Client: The target is a histidine phosphatase from Schaalia: MAAPPCSVNNGEMEHTLVLVRHAHAEPYADGGDHARPLSSRGHEQARLLGQRLAQILPTCDVAVYSDARRTQETAEHLLRACPAEVAWADRSLYTAYPKDILTLISQINDARTLVIIGHEPTISEVGSLLAIDSHAISRGVPTATALVLRHNAEWSTLHDQQCELEVLYQG

The starting binder is: MKLRVRITEEELERFIKEYPKAAKLAFFFGLKPVERSGEEITYVLSEESMKMLQRIFEQHPELREDLQALFALIEEANR

Predicted complex (target, then binder):
């Protein structure tokens, strides 16, 4: 049999979406909000969150993060613990609305694990749209919190209230 | 809008061997197989996926060789 890409119609594959609010950041930076770095507390939060994620993710296929300094620094810690096959910063995530993140998710093909690192309130809003039960995140989430959302459908068909939610805190 | 890309299995296997990171990008974000005719596979690439790949190309010098190879493959496949 020829070896076509077989992800289409191959039965159920568990897919994991991880939405992360960046770690604690300094309140000011000379370059403005976009340039705010992680605080010392934020660096430790991100390191510990990375260790937690590495323990539960089977793989990290794709990681995409806002190009703000605080999200890039958060990503550096997470990806050191849990390297991604492909990772990049995307400036569109700095000012994204929930629909922008949902559109990005819909473009994913054949990855098992997608990590998105961004900002509140958008991270918790997307999590709330997708989770079957979103009570734990209804008021938003602390810095360095990961929303682990699991489901078995294709990424392009992922929609409201289809994911089982697990919340990983690092406060 | 969608771009259709037709390539042979041989061309694809050669691309995967030469540019494994570009191949991962293509299959993670871009090319969905929709049809097979003999040794030829037809893929589709959405406008949104192409825009994403172009943003990555513009913003990430470390991926430019990989993405140039992917774009060249797409261009050849559409001739």
């Amino acid at each position: 049999m020829a070896a076509p890409p077989c992800s289409v119609n191959n039965g159920e594959m568990e897919h994991t979406l991880v939405l992360v609010r960046h770690a604690h950041a300094e309140p000011y930076a000379d370059g403005g909000d976009h340039a705010r770095p992680l605080s010392s507390r934020g660096h430790e939060q991100a390191r510990l969150l990375g260790q937690r994620l590495a323990q539960i993710l089977p793989t990290c296929d794709v990681a995409v993060y806002s190009d703000a300094r605080r999200t890039q620094e958060t990503a550096e810690h997470l990806l050191r613990a849990c390297p991604a096959e492909v990772a990049w910063a995307d400036r569109s995530l700095y000012t994204a609305y929930p629909k922008d993140i949902l559109t990005l998710i819909s473009q994913i093909n054949d990855a098992r694990t997608l990590v998105i690192i961004g900002h509140e309130p958008t991270i918790s809003e997307v999590g709330s749209l997708l989770a079957i039960d979103s009570h734990a995140i209804s008021r938003g989430v602390p810095t360095a919190t990961a929303l682990v959302l699991r489901h078995n459908a294709e990424w392009s068909t992922l929609h409201d209230q289809q994911c089982e939610l697990e919340v990983l805190y690092q406060g | 809008m969608k771009l259709r890309v037709r390539i042979t299995e041989e061309e694809l296997e050669r691309f995967i061997k030469e540019y494994p990171k570009a191949a991962k990008l293509a299959f993670f974000f871009g090319l969905k197989p929709v049809e097979r005719s003999g040794e030829e596979i037809t893929y589709v690439l959405s406008e949104e996926s192409m825009k994403m790949l172009q943003r990555i190309f513009e913003q990430h010098p470390e991926l430019r060789e990989d993405l140039q190879a992917l774009f060249a493959l797409i261009e050849e496949a559409n001739r």

Consultant: Every structure and binding outcome here is a computed prediction, not a measurement.

Client: Can the F28Y+H60N variant out-bind the starting design?

Consultant: The start has no reliable pose, so its Phe28 and His60 have no assignable contacts. Yes, it is predicted to, by far, and becomes the current lead. Tyr28, in helix 2, lies against target Asp61, Val62, Val86, Asp110 and Ala111, hydrogen-bonds to Glu85 and pairs backbones with Asn109. The binder's loop residue Asn60 meets target Trp88 and hydrogen-bonds to Ala89's backbone. Either mutation, or both, may anchor the pose.

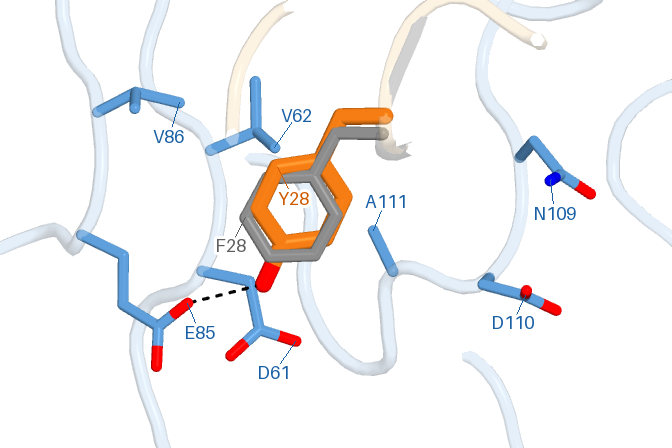
F28Y, old side chain gray and new orange, with target residues including Glu85, Val86 and Asn109 in blue. The close-ups each come from a single predicted structure, whose polar contacts are dashed; the text goes by what most predictions agree on, which may be fewer bonds.

Client: Where does I16A+L25F stand against the current lead?

Consultant: Ile16, in helix 1, touches target Met1; Leu25, in helix 2, touches target Val86 and Trp88. Predicted binding is level, so neither mutation is kept. Ala16 has no stable contact and Phe25 keeps leucine's partners, suggesting the ring adds little.

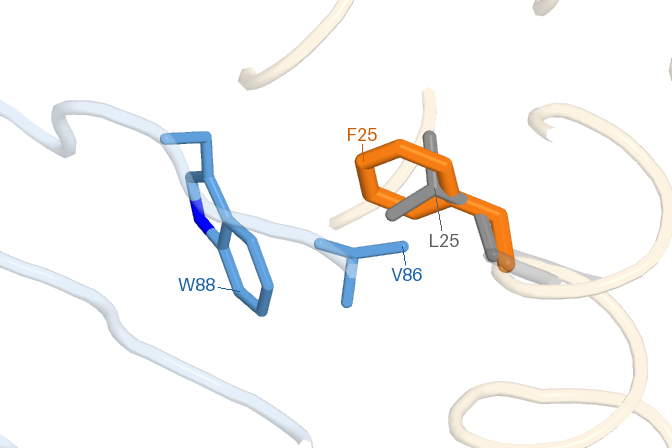
L25F beside target Val86 and Trp88.

Client: Is N60F a better binder than the current lead?

Consultant: Asn60 contacts target Trp88 and bonds to Ala89's backbone. No, the variant is predicted to be far poorer. No reliable pose remains, perhaps because phenylalanine is bulkier and cannot supply that hydrogen bond.

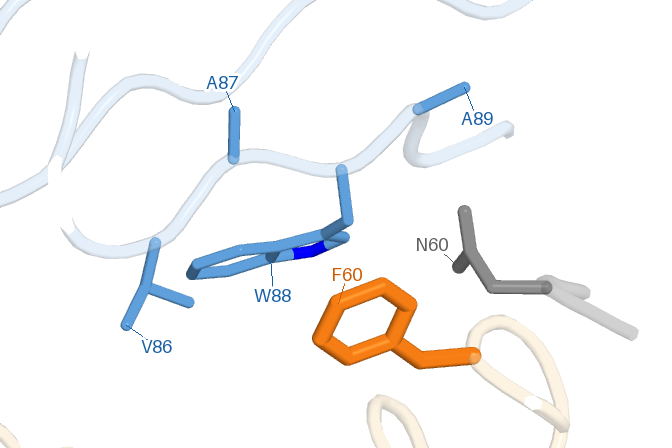
N60F with target Trp88 and Ala89.

Client: Can N60S+L63I beat the current lead?

Consultant: Besides Asn60's hold on target Trp88 and Ala89, this changes helix 4's Leu63, which grazes target Ala87 and Trp88. No, it falls short in the prediction. Ser60 keeps target Trp88 without the hydrogen bond, while Ile63 brushes target Val86. Serine may be too short, though either mutation could be responsible.

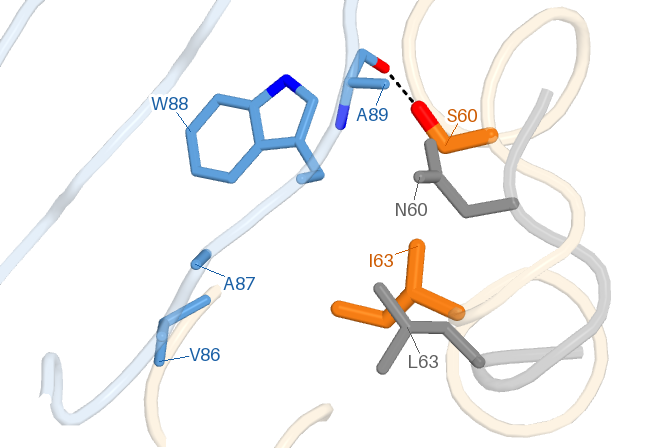
N60S+L63I near target Val86, Ala87, Trp88 and Ala89.

Client: Where does F29Y+Q59Y place?

Consultant: Phe29, in helix 2, rests on target Trp88 and Ile108; Gln59, in helix 3, contacts target Asp90 and Arg91, bonding to the latter's backbone. It is predicted behind the current lead. Tyr29 adds a hydrogen bond to target Gln107, but Tyr59 only skims target Asp67 and Arg91, and Tyr28 loses its bond to target Glu85. Those losses may outweigh the gain.

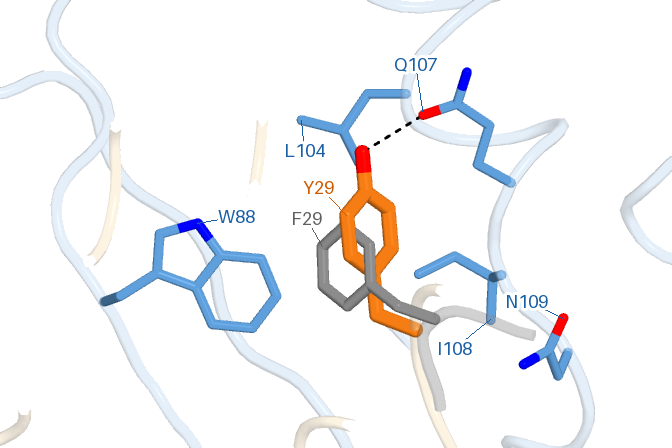
F29Y among target Trp88, Gln107 and Ile108.

Client: Is Q59I the better binder?

Consultant: Gln59 lies against target Asp90 and bonds to Arg91's backbone. No, they are predicted on par, and glutamine stays. Ile59 contacts target Asp67, Ala89, Asp90 and Arg91, so broader packing may offset the missing bond.

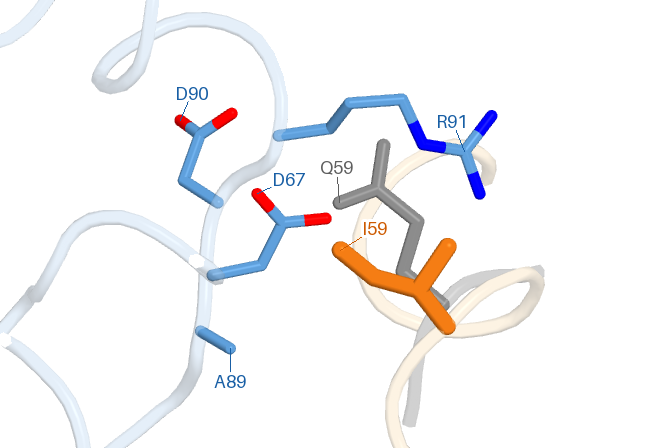
Q59I with target Asp67, Ala89, Asp90 and Arg91.

Client: Can M52Q out-bind the current lead?

Consultant: Met52, in helix 3, lightly touches target Asp90, Leu104 and Gln107. Yes, it is predicted to, and the mutation is carried forward. Gln52 hydrogen-bonds to target Asp90; an amide probably suits that carboxylate better than methionine's nonpolar chain.

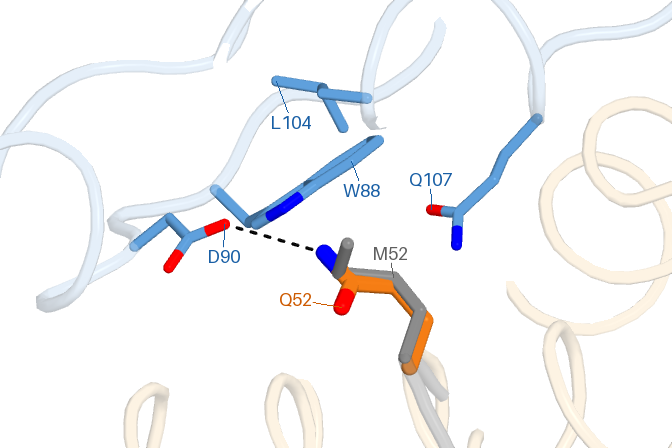
M52Q near target Asp90, Leu104 and Gln107.

Client: Where does Q52L stand?

Consultant: Gln52 has that bond to target Asp90. The variant is predicted far behind. Leu52 rests on target Leu104 instead, and hydrophobic packing apparently cannot replace the polar contact.

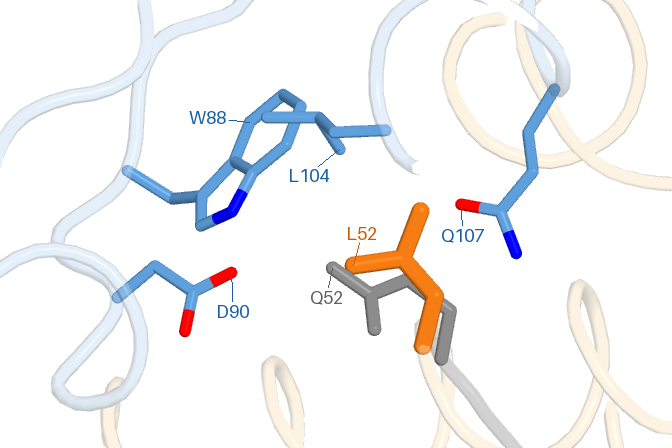
Q52L with target Asp90 and Leu104.

Client: Does N60V bind better than the current lead?

Consultant: Asn60 now packs against target Trp88 and Ala89, still bonding to the backbone. No, predicted binding is much poorer. Val60 retains only target Trp88, likely because its branched, nonpolar side chain offers an exposed strand backbone no hydrogen bond.

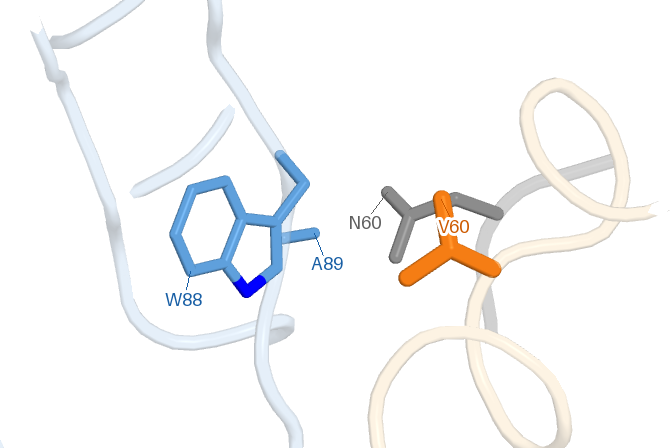
N60V beside target Trp88 and Ala89.

Client: Can F57A outdo the current lead?

Consultant: Phe57, in helix 3, has no lasting target contact. Yes, predicted binding improves, and this becomes the current lead. Ala57 has no lasting contact either, so contacts do not explain the gain.

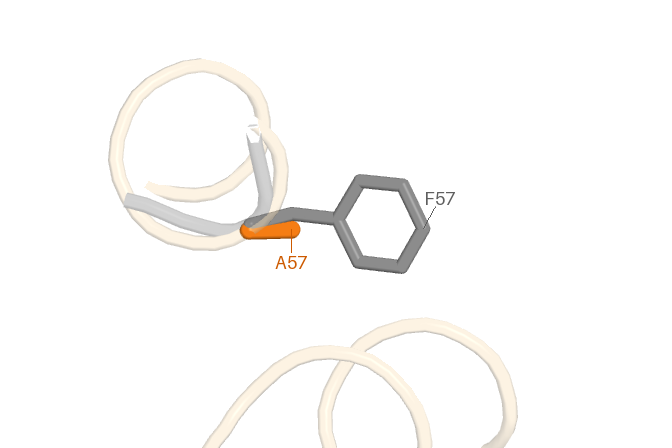
F57A, with no target residue close enough to draw.

Client: How does Y28L+I56V compare?

Consultant: Tyr28 covers the target patch around Val62 and Val86, bonding to Glu85 and Asn109; Ile56, in helix 3, touches target Trp88. It is predicted far behind. Leu28 keeps backbone bonding to target Asn109 but loses the Glu85 bond and packs against Val62, Trp88 and Ile108. Val56 still meets target Trp88. Losing tyrosine's ring and hydroxyl seems the likelier cause, though it is not isolated.

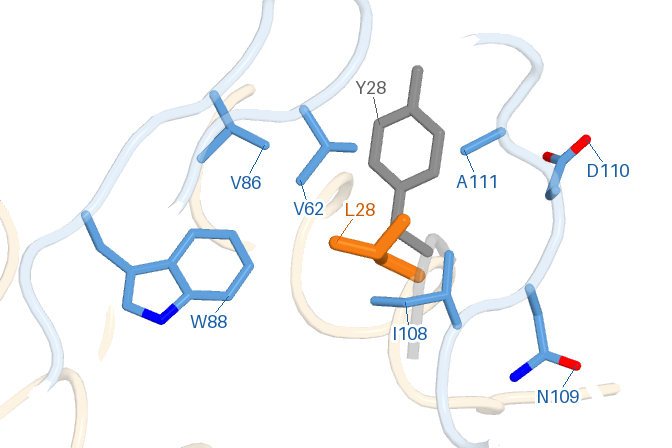
Y28L among target Val62, Trp88, Ile108 and Asn109.

Client: Is R55H a better binder?

Consultant: Arg55, in helix 3, forms a salt bridge with target Asp90. No, it is predicted to be poorer. His55 makes no stable contact, probably being too short and mostly uncharged.

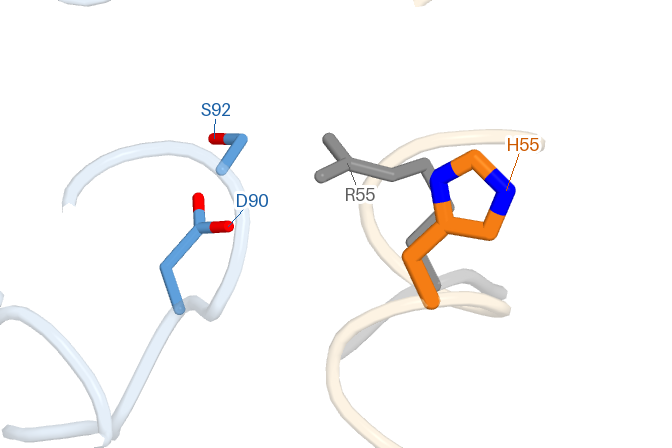
R55H with target Asp90 and Ser92.

Client: Can L25F+N60I out-bind the current lead?

Consultant: Leu25 sits on target Val86 and Trp88, and Asn60 on target Trp88 and Ala89. No, it is expected to fall far short. Phe25 keeps the same partners, whereas Ile60 loses target Ala89 and its hydrogen bond. The earlier variants point toward position 60 as the cause.

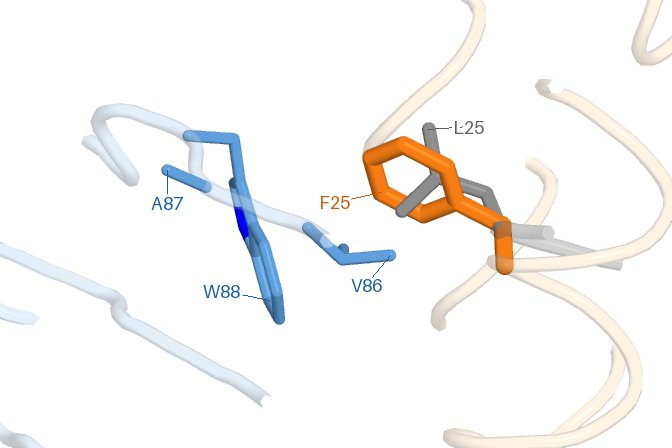
L25F near target Val86, Ala87 and Trp88.

Client: Where does G30S stand?

Consultant: Gly30, in a binder loop, just brushes target Asn109. The prediction puts it far behind. Ser30 has no persistent contact; binder Phe27 and Leu31 gain backbone bonds to target Asn109, while Tyr28 leaves target Val86. These changes hardly explain the drop; the loop may need a backbone shape that favors glycine.

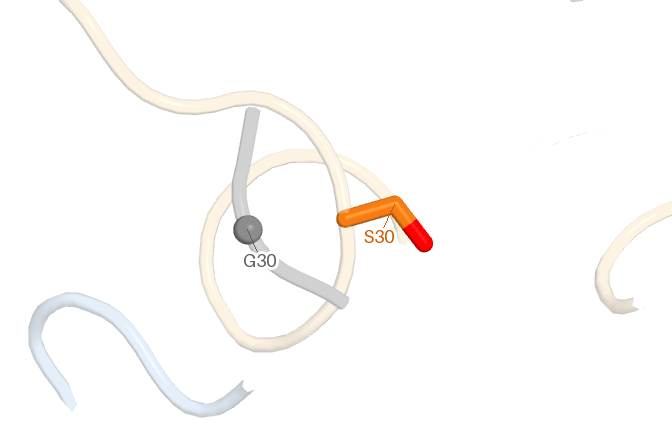
G30S, with the old binder laid onto the new pose and no target residue close enough to draw.

Client: Is E48Q better than the current lead?

Consultant: Glu48, in helix 3, grazes target Gln107. No, predicted binding is on par, so glutamate stays. Gln48 sits more fully against that residue, but neither this nor the lost charge appears to matter much.

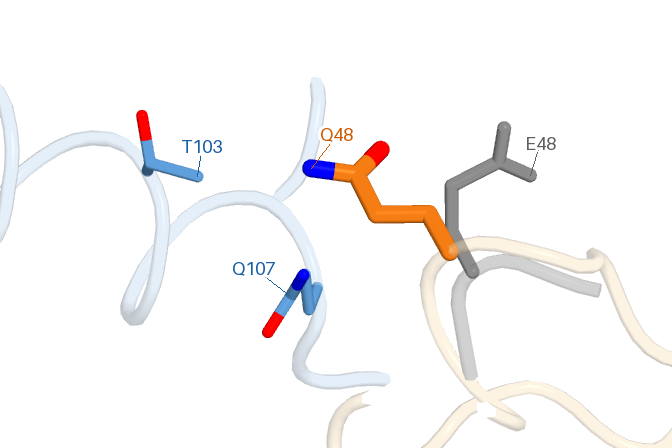
E48Q with target Thr103 and Gln107.

Client: Can G30I+N60D beat the current lead?

Consultant: Gly30 skims target Asn109, and Asn60 holds target Trp88 and Ala89. No, it is predicted to fall far short. The pose shifts: Ile30 only grazes target Gln107 through Asn109, and Asp60 target Ala87 through Ala89. Aspartate lacks asparagine's hydrogen-bond donor and isoleucine may strain the loop, but their effects cannot be separated.

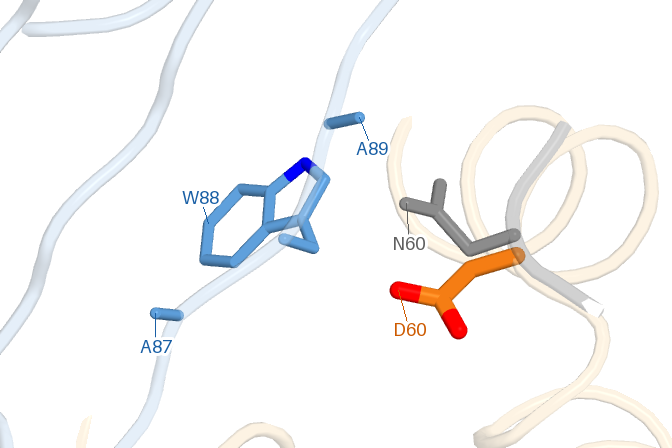
N60D near target Ala87, Trp88 and Ala89.

Client: Which design is best overall?

Consultant: The one carrying F28Y+M52Q+F57A+H60N, with a confidently modelled interface and far better predicted binding than the start: MKLRVRITEEELERFIKEYPKAAKLAFYFGLKPVERSGEEITYVLSEESMKQLQRIAEQNPELREDLQALFALIEEANR

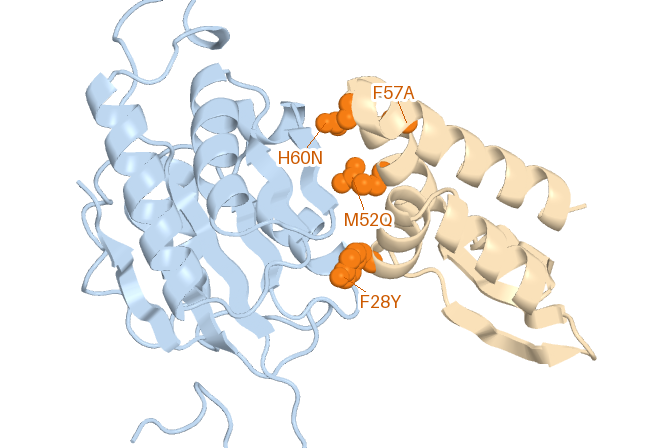
The final complex, target pale blue and binder pale orange, with side chains that differ from the start as orange spheres.

Client: What does this target want from a binder?

Consultant: The predictions favor hydrophobic packing around target Trp88, from binder Leu25, Phe29 and Ile56, flanked by well-placed polar groups. Tyr28 combines broad packing with hydrogen bonds to target Glu85 and Asn109. Asn60 offers a compact amide to the backbone of target Ala89, and Arg55 a long, positive side chain to target Asp90. Glutamine is favored at binder position 52, although its bond to Asp90 is not among the final model's main contacts. Gly30 and Ala57 are also favored, for reasons contacts leave unclear.

There is room for glutamine at binder position 48, isoleucine at 59 and probably phenylalanine at 25. The predictions argue against replacing Asn60 or Gly30, against leucine at 52 or histidine at 55, and, less directly, against giving up Tyr28.